Mutational analysis of a minibinder against thioredoxin

A tryptophan just ahead of the two active-site cysteines is the landmark of the chosen site on thioredoxin from Micrococcales. Around it lie loops and helices rich in proline and other nonpolar residues, interspersed with charged side chains. An 84-residue minibinder directed at this surface was mutated stepwise, and each mutant was compared with its parent, the best design up to that point. All structures and all gains or losses in binding came from computation, and none from experiment.

Target sequence: MTAKATTSATFEQDVLQADGPVLVDFWAEWCGPCRMVSPVLDEIAAENPDKITVLKLNVDENPDLAMKYQITSIPAMKVFDKGEVKTSIIGAKPKFALEQDLADYLK

Starting binder sequence: YYYRRRPSPREELREMVLLYLRDYYEKYKDRYGGDEDRIFDRIYDELYDMLRRYGDRELYDMFRRIPKREELREMYREYERIYR

Folding the sequences together gives this model.
Amino acid sequence: MTAKATTSATFEQDVLQADGPVLVDFWAEWCGPCRMVSPVLDEIAAENPDKITVLKLNVDENPDLAMKYQITSIPAMKVFDKGEVKTSIIGAKPKFALEQDLADYLK
Amino acid sequence: YYYRRRPSPREELREMVLLYLRDYYEKYKDRYGGDEDRIFDRIYDELYDMLRRYGDRELYDMFRRIPKREELREMYREYERIYR
Repeated sequence: MTAKATTSATFEQDVLQADGPVLVDFWAEWCGPCRMVSPVLDEIAAENPDKITVLKLNVDENPDLAMKYQITSIPAMKVFDKGEVKTSIIGAKPKFALEQDLADYLK
Repeated sequence: YYYRRRPSPREELREMVLLYLRDYYEKYKDRYGGDEDRIFDRIYDELYDMLRRYGDRELYDMFRRIPKREELREMYREYERIYR
């Protein structure tokens, strides 16, 4: 229901070694639009449980990963598959727009 | 963009509305044949439902006080000036 958090300590296992696509939601407490995007992503994941996993990464608590993946604005979302970034989504979007961006994974 | 400070609830609401207006305008412009009154009335309903479902109570309460389509039309024109 609510997406699981990932951190610098768990990211390799949770994301890079995952068996399928993983959307990582980069957020911070000070980011108002992030609070709107997060529950939308939770809903998309719940509706597509065998197709995509959603994890959350706090950029203030994990600045090394934010720097590594060049997160310069939030909300930002990156889809990882087979250990590589396949899709990047920048900015808050309504559910229908996020579903369009993720269509390759949700079909 | 990183924010250096947490925006006020009013600034936060305005930012979210501006970010969503483009996507919703594109979604509905052809459906209503360019009738902006109907387009912005529909966008208001979408933002209302989205904030009710996903927003926190303070943002939802502030959004309910916005005059409907005229405020959104003005915000959309401001957005167009930024994103030309």

In the starting model, the binder's N-terminal loop lay against target W30, I71 and T72. Its first helix ran from target G32 and P33 to P94 and F96, while its second covered target M36, P39, V40 and E43. Below, residues belong to the binder unless assigned to the target.

(1) L19H replaced a leucine in helix 1 that rested on target P33. The mutation was predicted to be neutral, and the starting design remained the parent. The histidine only grazed target A92, while Y20 gained a hydrogen bond to the backbone of target K93 and E12 lost its salt bridge to target R35. Either the leucine contributed little or the rearrangements balanced out.

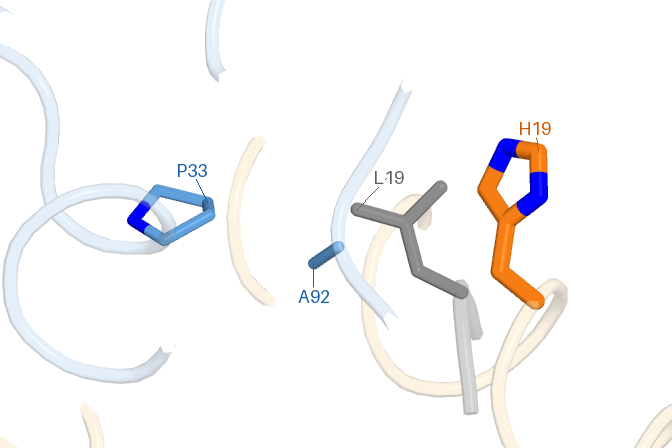
L19H beside target P33 and A92, with the old side chain in gray, the new one in orange and target residues in blue. Only one of the repeated predictions is pictured each time, with dashes for its possible hydrogen bonds; only those that persist from model to model count as bonds in the text.

(2) R6N removed an N-terminal loop arginine that sat near the like charge of target R35, and L51I altered a helix 2 leucine in contact with target M36. This mutant scored level with the parent and was not retained. N6 had no stable partner and I51 scarcely reached the methionine, although L59 now met it and R4 paired with target D60. Any relief of charge repulsion may have been offset by looser packing at position 51.

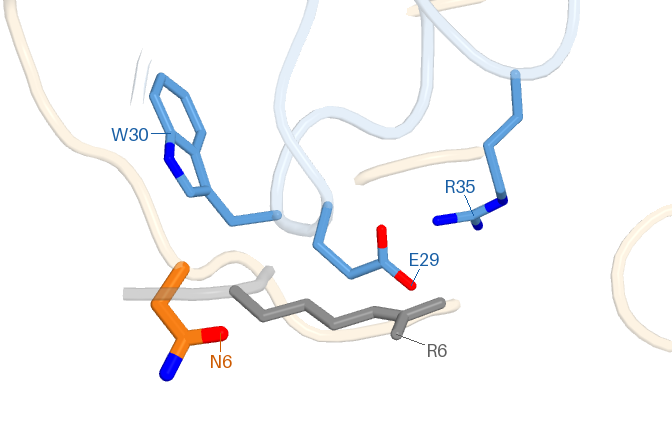
R6N with target E29, W30 and R35.

(3) K27R changed a helix 1 lysine lying on target F96, and L51F put an aromatic ring in place of the leucine on target M36. The mutant was predicted to bind more tightly and became the parent. Both new residues kept the same partners. Elsewhere, Y3, E12 and M50 gained packing against target T72, P33 and P94, respectively, and E12 lost its salt bridge. Aromatic rings associate well with methionine, which makes F51 a plausible contributor, but the two mutations were not tested separately.

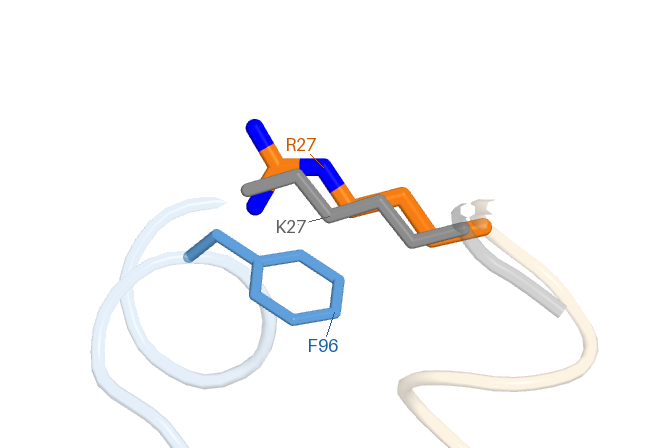
K27R next to target F96.

(4) E12R, L19F and D56W were introduced together. In helix 1, E12 had touched target P33 and hydrogen-bonded to the backbone of target G32, while L19 now only brushed target A92. D56, in the loop after helix 2, had formed a salt bridge with target R35. The mutant scored far below the parent and could not be placed reliably on the target. Removing two acidic groups and adding an arginine near a positive target residue may have been unfavorable, as may the added bulk.

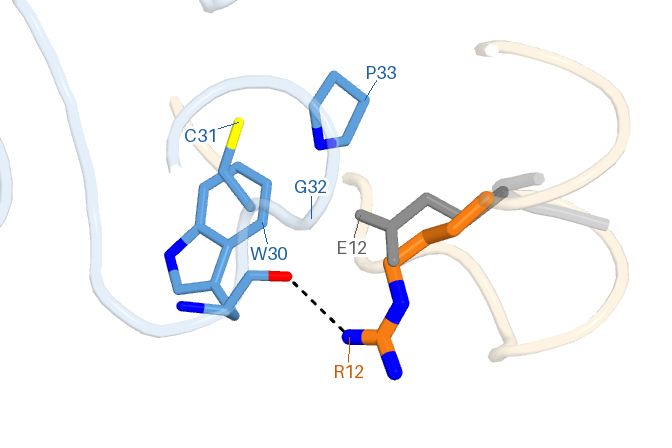
E12R with target W30, C31, G32 and P33.

(5) L19H was tested again, now in a parent whose leucine made only glancing contact with target A92. Predicted binding was essentially unchanged, and the parent was kept. The histidine made the same marginal contact, and Y3 drew away from target V59 and T72. Position 19 appeared to be peripheral.

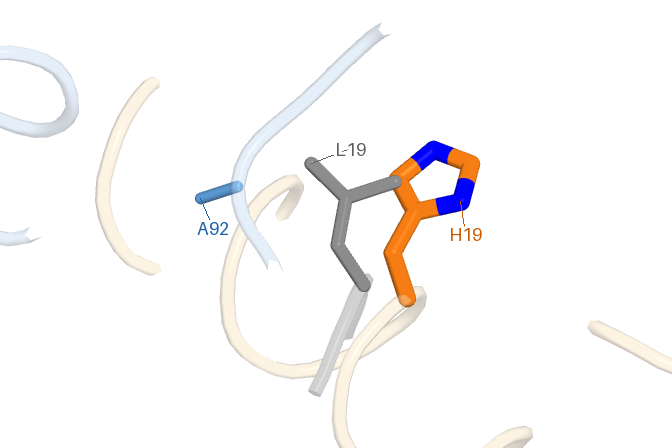
L19H near target A92.

(6) Y3F removed the hydroxyl from a loop tyrosine nestled among target W30, V59, T72, S73 and I74, and Y24I replaced a helix 1 tyrosine lying on target P94 and F96. The result was a much poorer predicted binder with no dependable binding mode. Isoleucine cannot offer a flat face to proline and phenylalanine rings, which may explain the loss, although a role for the Y3 hydroxyl could not be excluded.

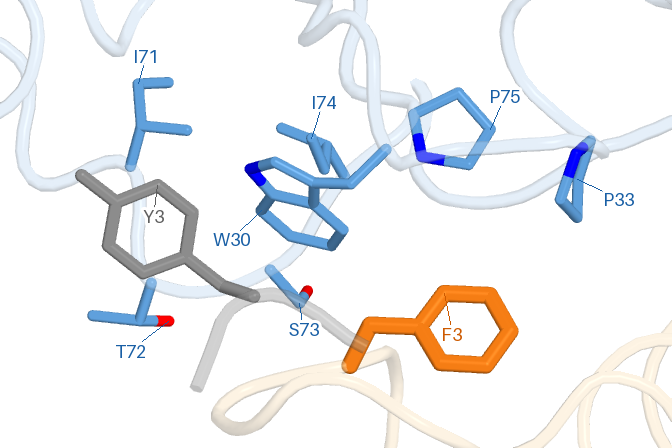
Y3F among target residues including W30, T72, S73 and I74.

(7) E12Q exchanged an acid for an amide at the position that touched target P33 and bonded to the backbone of target G32. This single mutation was predicted to be beneficial and was carried forward. Q12 preserved both interactions, and also packed against target W30 and hydrogen-bonded to its backbone. Y3 traded its packing on target V59 and T72 for a bond to the backbone of target I74. Unlike a carboxylate, an amide can donate hydrogen bonds as well as accept them, which probably suited the exposed backbone of the active site.

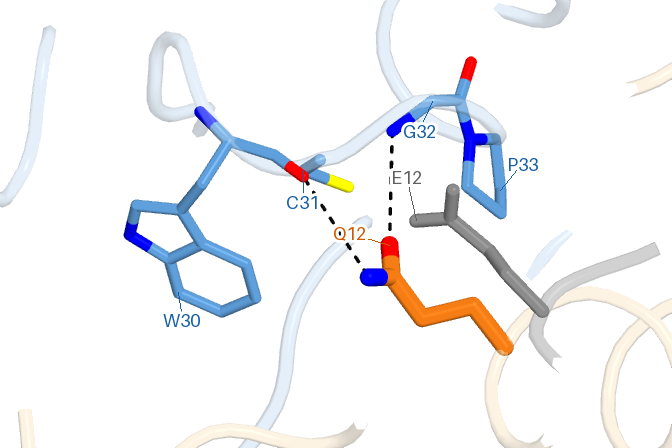
E12Q beside the target segment from W30 to P33.

(8) Q12R, R22L and F51M altered the newly installed glutamine, a helix 1 arginine close to the like charge of target K93, and the phenylalanine on target M36. Binding was predicted to be far weaker, and no credible complex emerged. Whatever was gained by removing the repulsion at position 22 was evidently outweighed. As in mutant 4, arginine may have fitted poorly at position 12, though other mutations accompanied it both times.

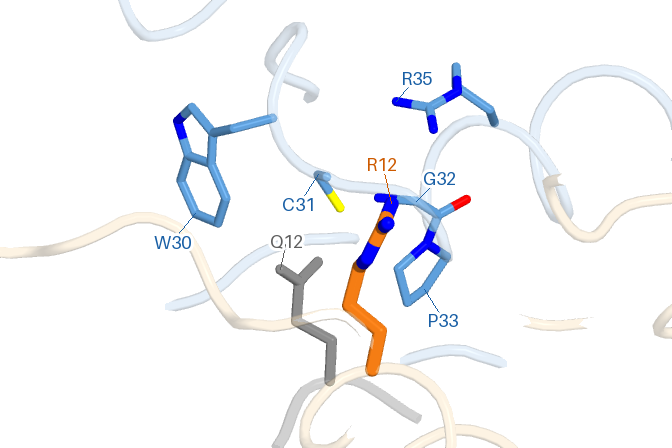
Q12R, superimposed on the parent's pose, with target W30, C31, G32, P33 and R35.

(9) Y20K replaced the helix 1 tyrosine that lay across target A92, K93 and P94. On its own, it was predicted to be strongly deleterious, leaving the binder without a well-defined position. The ring probably supplied a broad surface for this target loop, which a flexible lysine could not reproduce. A new positive charge beside target K93 may have added to the cost.

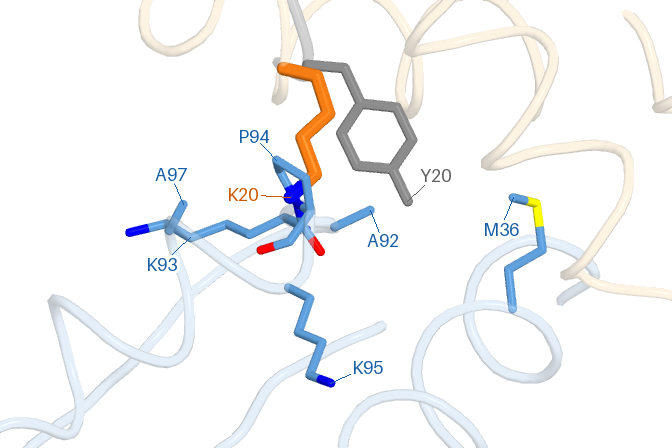
Y20K, superimposed on the parent's pose, with target residues including M36, A92, K93 and P94.

(10) Y2K, R27M and L59S affected three separate regions. Y2 had touched target T72 and shared a backbone hydrogen bond with target I71, R27 had rested on target F96, and L59 in helix 3 had contacted target G32 and M36. The mutant scored about the same as the parent and was set aside. K2 made no persistent contact and S59 hardly reached target M36, but M27 stayed on target F96, and Y20 gained a bond to the backbone of target K93. These positions seemed tolerant, although opposing effects could have canceled.

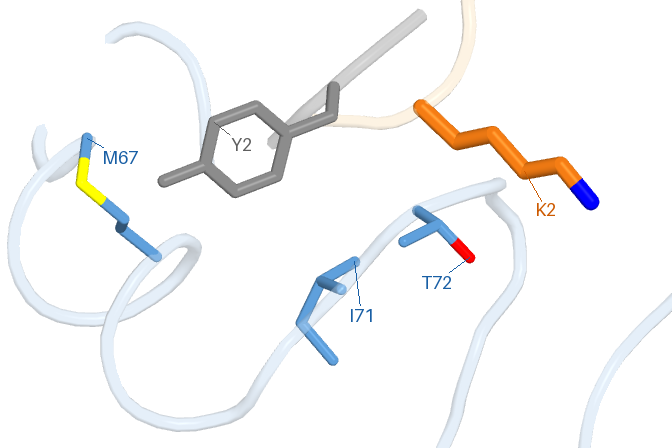
Y2K with target M67, I71 and T72.

(11) F51A and Y54N removed two rings from helix 2. Both had covered target M36, and Y54 had also lain along target P39, V40 and E43, hydrogen-bonding to the glutamate. The mutant scored far below the parent, and its placement was too uncertain for contacts to be assigned. The smaller side chains presumably left the nonpolar face of this target helix poorly covered.

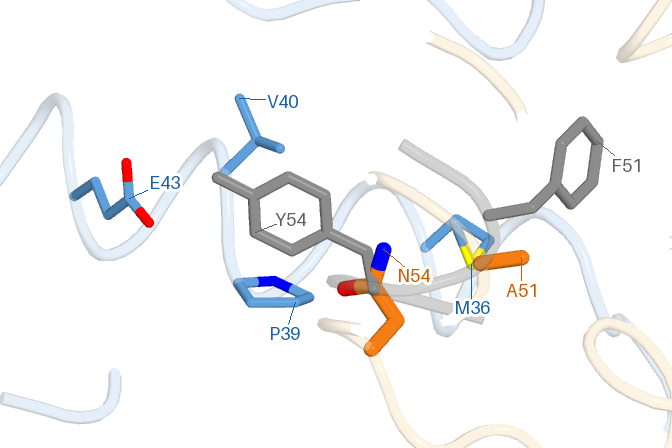
Y54N and F51A opposite target M36, P39, V40 and E43.

(12) Y1W enlarged the terminal tyrosine, which touched target V59, D60, A66 and I71 and hydrogen-bonded to the aspartate, while R27K restored the original lysine on target F96. This was a better predicted binder, and it became the parent. W1 retained the nonpolar contacts and the hydrogen bond, K27 stayed on the phenylalanine, and Y3 lost its bond to target I74. The contacts alone did not explain the gain, although the larger indole may have filled its site more fully.

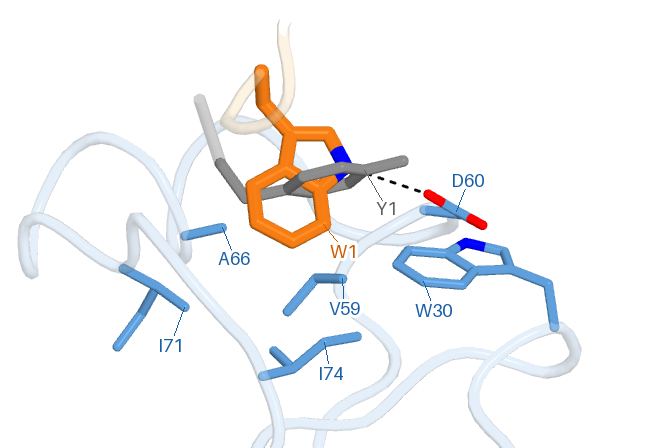
Y1W among target W30, V59, D60, A66, I71 and I74.

(13) E15M and D23P both fell in helix 1, where E15 had no lasting target contact and D23 lay against target P94 and A97. The pair was predicted to be highly deleterious. M15 remained unengaged, whereas P23 kept the aspartate's partners and added target F96. In helix 2, R53 lost its salt bridge to target E43. Proline lacks the backbone amide hydrogen that a helix needs, so strain in helix 1 was a likelier cause than any shortage of contacts.

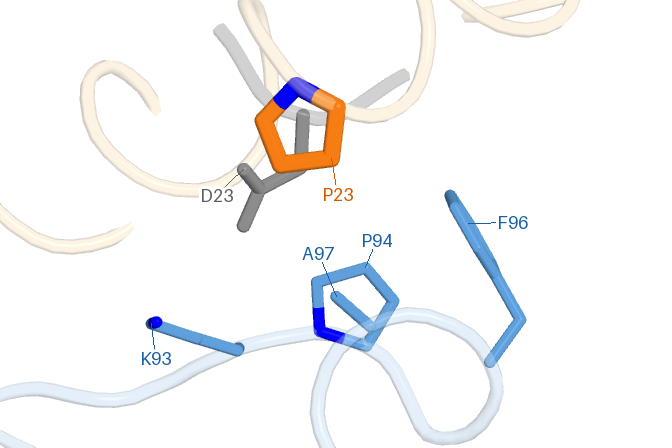
D23P with target K93, P94, F96 and A97.

(14) Q12I, R53N and G55M replaced the glutamine bonded to the backbone of target G32, the arginine paired with target E43, and a loop glycine at the fringe of target M36. The mutant was predicted to bind much more weakly and yielded no trustworthy pose. The loss of either polar interaction could have contributed, as could a side chain at a turn that may have depended on glycine's flexibility.

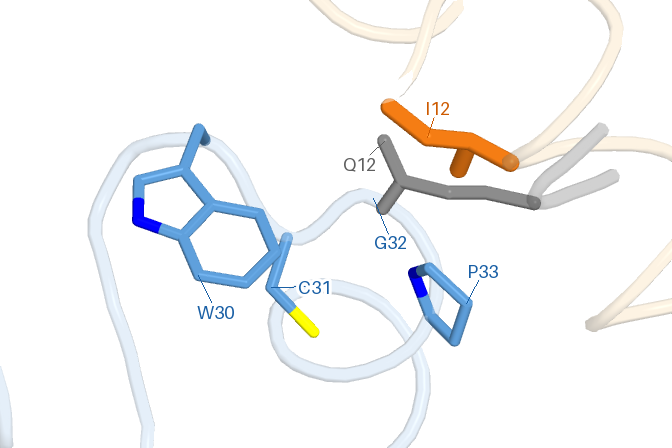
Q12I beside target W30, C31, G32 and P33.

(15) Q12L, Y54R and L59I changed the glutamine on target W30, G32 and P33, the tyrosine spanning target M36, P39, V40 and E43, and the leucine on target G32 and M36. The combination scored below the parent. L12 kept the packing but not the hydrogen bond, and I59 kept both partners. R54 touched target V40 and took over the salt bridge to target E43 from R53, but did not cover target M36 or P39. The relocated charge pair apparently could not make up for these losses.

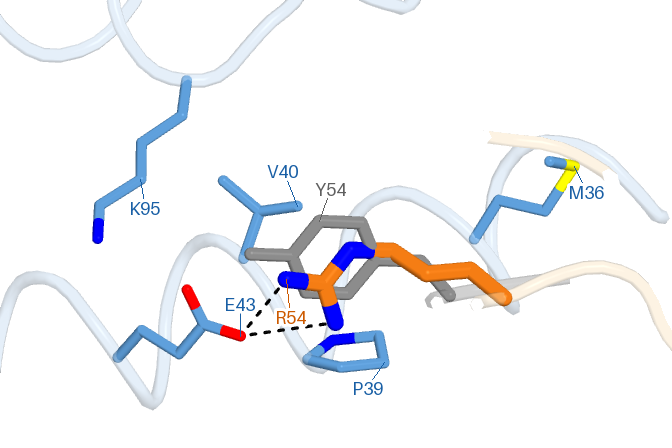
Y54R with target M36, P39, V40, E43 and K95.

(16) Y2H replaced the loop tyrosine on target T72, and Y54S shortened the tyrosine that reached from target M36 to E43. Weaker binding was predicted. H2 found no stable partner, and S54 touched only target M36, with no hydrogen bond to the glutamate. Because position 2 had lost its contacts in mutant 10 without a net penalty, Y54S was the more probable cause.

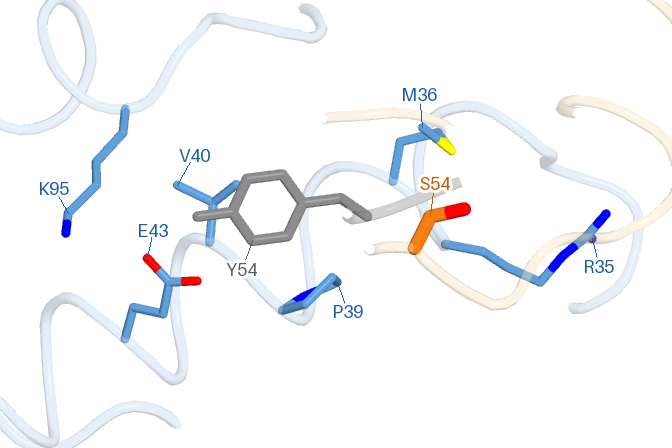
Y54S with target residues including M36, P39, V40 and E43.

(17) Q12L and F51L put leucines in place of the glutamine bonded to target G32 and the phenylalanine on target M36. The mutant was a poorer predicted binder than the parent. L12 lay against target W30, C31 and P33 without a hydrogen bond, L51 barely reached target M36, and Y54 slipped off that methionine. Nonpolar contact may have been insufficient at position 12, or the ring may have been missed at position 51, or both.

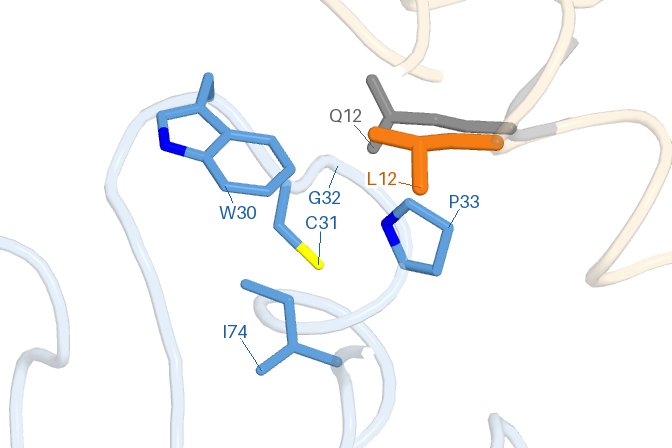
Q12L with target W30, C31, G32, P33 and I74.

(18) L19H, M50D and E70D changed a leucine that now lay on target G91, a helix 2 methionine on target P94, and a helix 4 glutamate with no regular target contact. The mutant scored above the parent and replaced it. H19 only skimmed target G91 and A92, D50 did likewise at target M36 and P94, and D70 stayed unengaged. Y20, however, gained contact with target M36 as Y54 lost it, and bonded to the backbone of target K93. The benefit may thus have been indirect, through better seating of Y20. No single mutation could be credited, and L19H alone had been neutral in earlier parents.

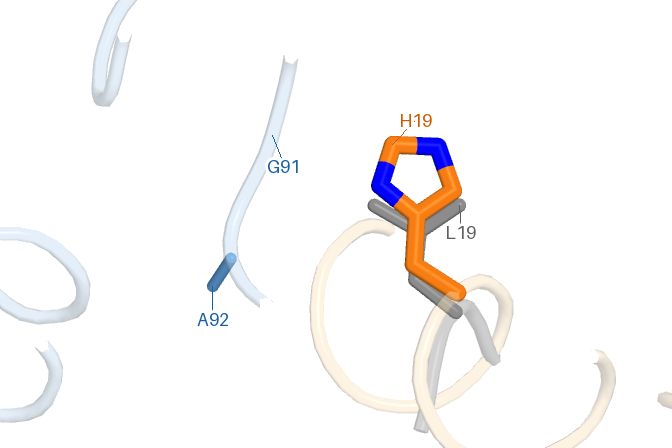
L19H near target G91 and A92.

(19) Y3Q removed the ring that lay on target W30, T72 and S73, and Y20D removed the one on target M36, A92, K93 and P94. Together they were predicted to be deleterious. Q3 made no sustained contact, D20 retained only target P94, and Q12 no longer packed against target W30. The result agreed with mutant 9 in suggesting a need for the ring at position 20, although the loss of Y3 may also have mattered.

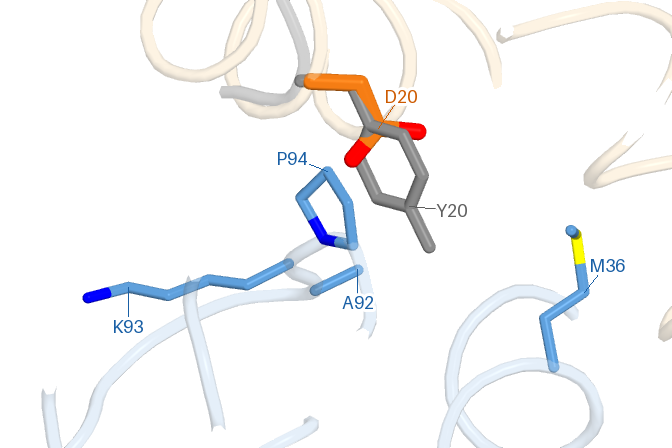
Y20D with target M36, A92, K93 and P94.

Mutant 18 was the best design overall, differing from the start by Y1W, E12Q, L19H, M50D, L51F and E70D. It was predicted to bind far more tightly than the starting design, and its interface was modeled with confidence.

Final binder sequence: WYYRRRPSPREQLREMVLHYLRDYYEKYKDRYGGDEDRIFDRIYDELYDDFRRYGDRELYDMFRRIPKRDELREMYREYERIYR

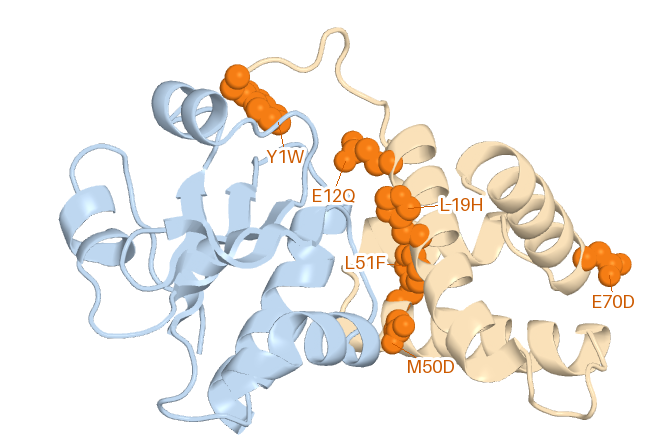
The final complex, with the target in pale blue, the binder in pale orange and the side chains that differ from the start as orange spheres.

Taken together, the predictions favored aromatic coverage of the target's nonpolar patches, with a neutral hydrogen-bonding group at its active site. The clearest evidence came from single mutations. Glutamine was preferred to glutamate at position 12, against the backbone of target W30 and G32, and tyrosine was strongly preferred to lysine at position 20, across target A92 to P94. Combined mutations gave less direct support for phenylalanine at 51 on target M36, tyrosine at 54 on target P39, V40 and E43, tyrosine at 24 on target P94 and F96, and tyrosine at 3 on target W30. The same was true of tryptophan at 1, among target V59, A66 and I71. D56 supplied a salt bridge to target R35, while positions 2, 6, 19, 27 and 59 appeared more permissive.

The predictions disfavored mutants that replaced the central rings with small or charged residues, put arginine or an aliphatic side chain at position 12, or introduced proline into helix 1. They favored an intact helical frame that held aromatic rings against the target's prolines, methionine and tryptophan, and an amide against its exposed backbone.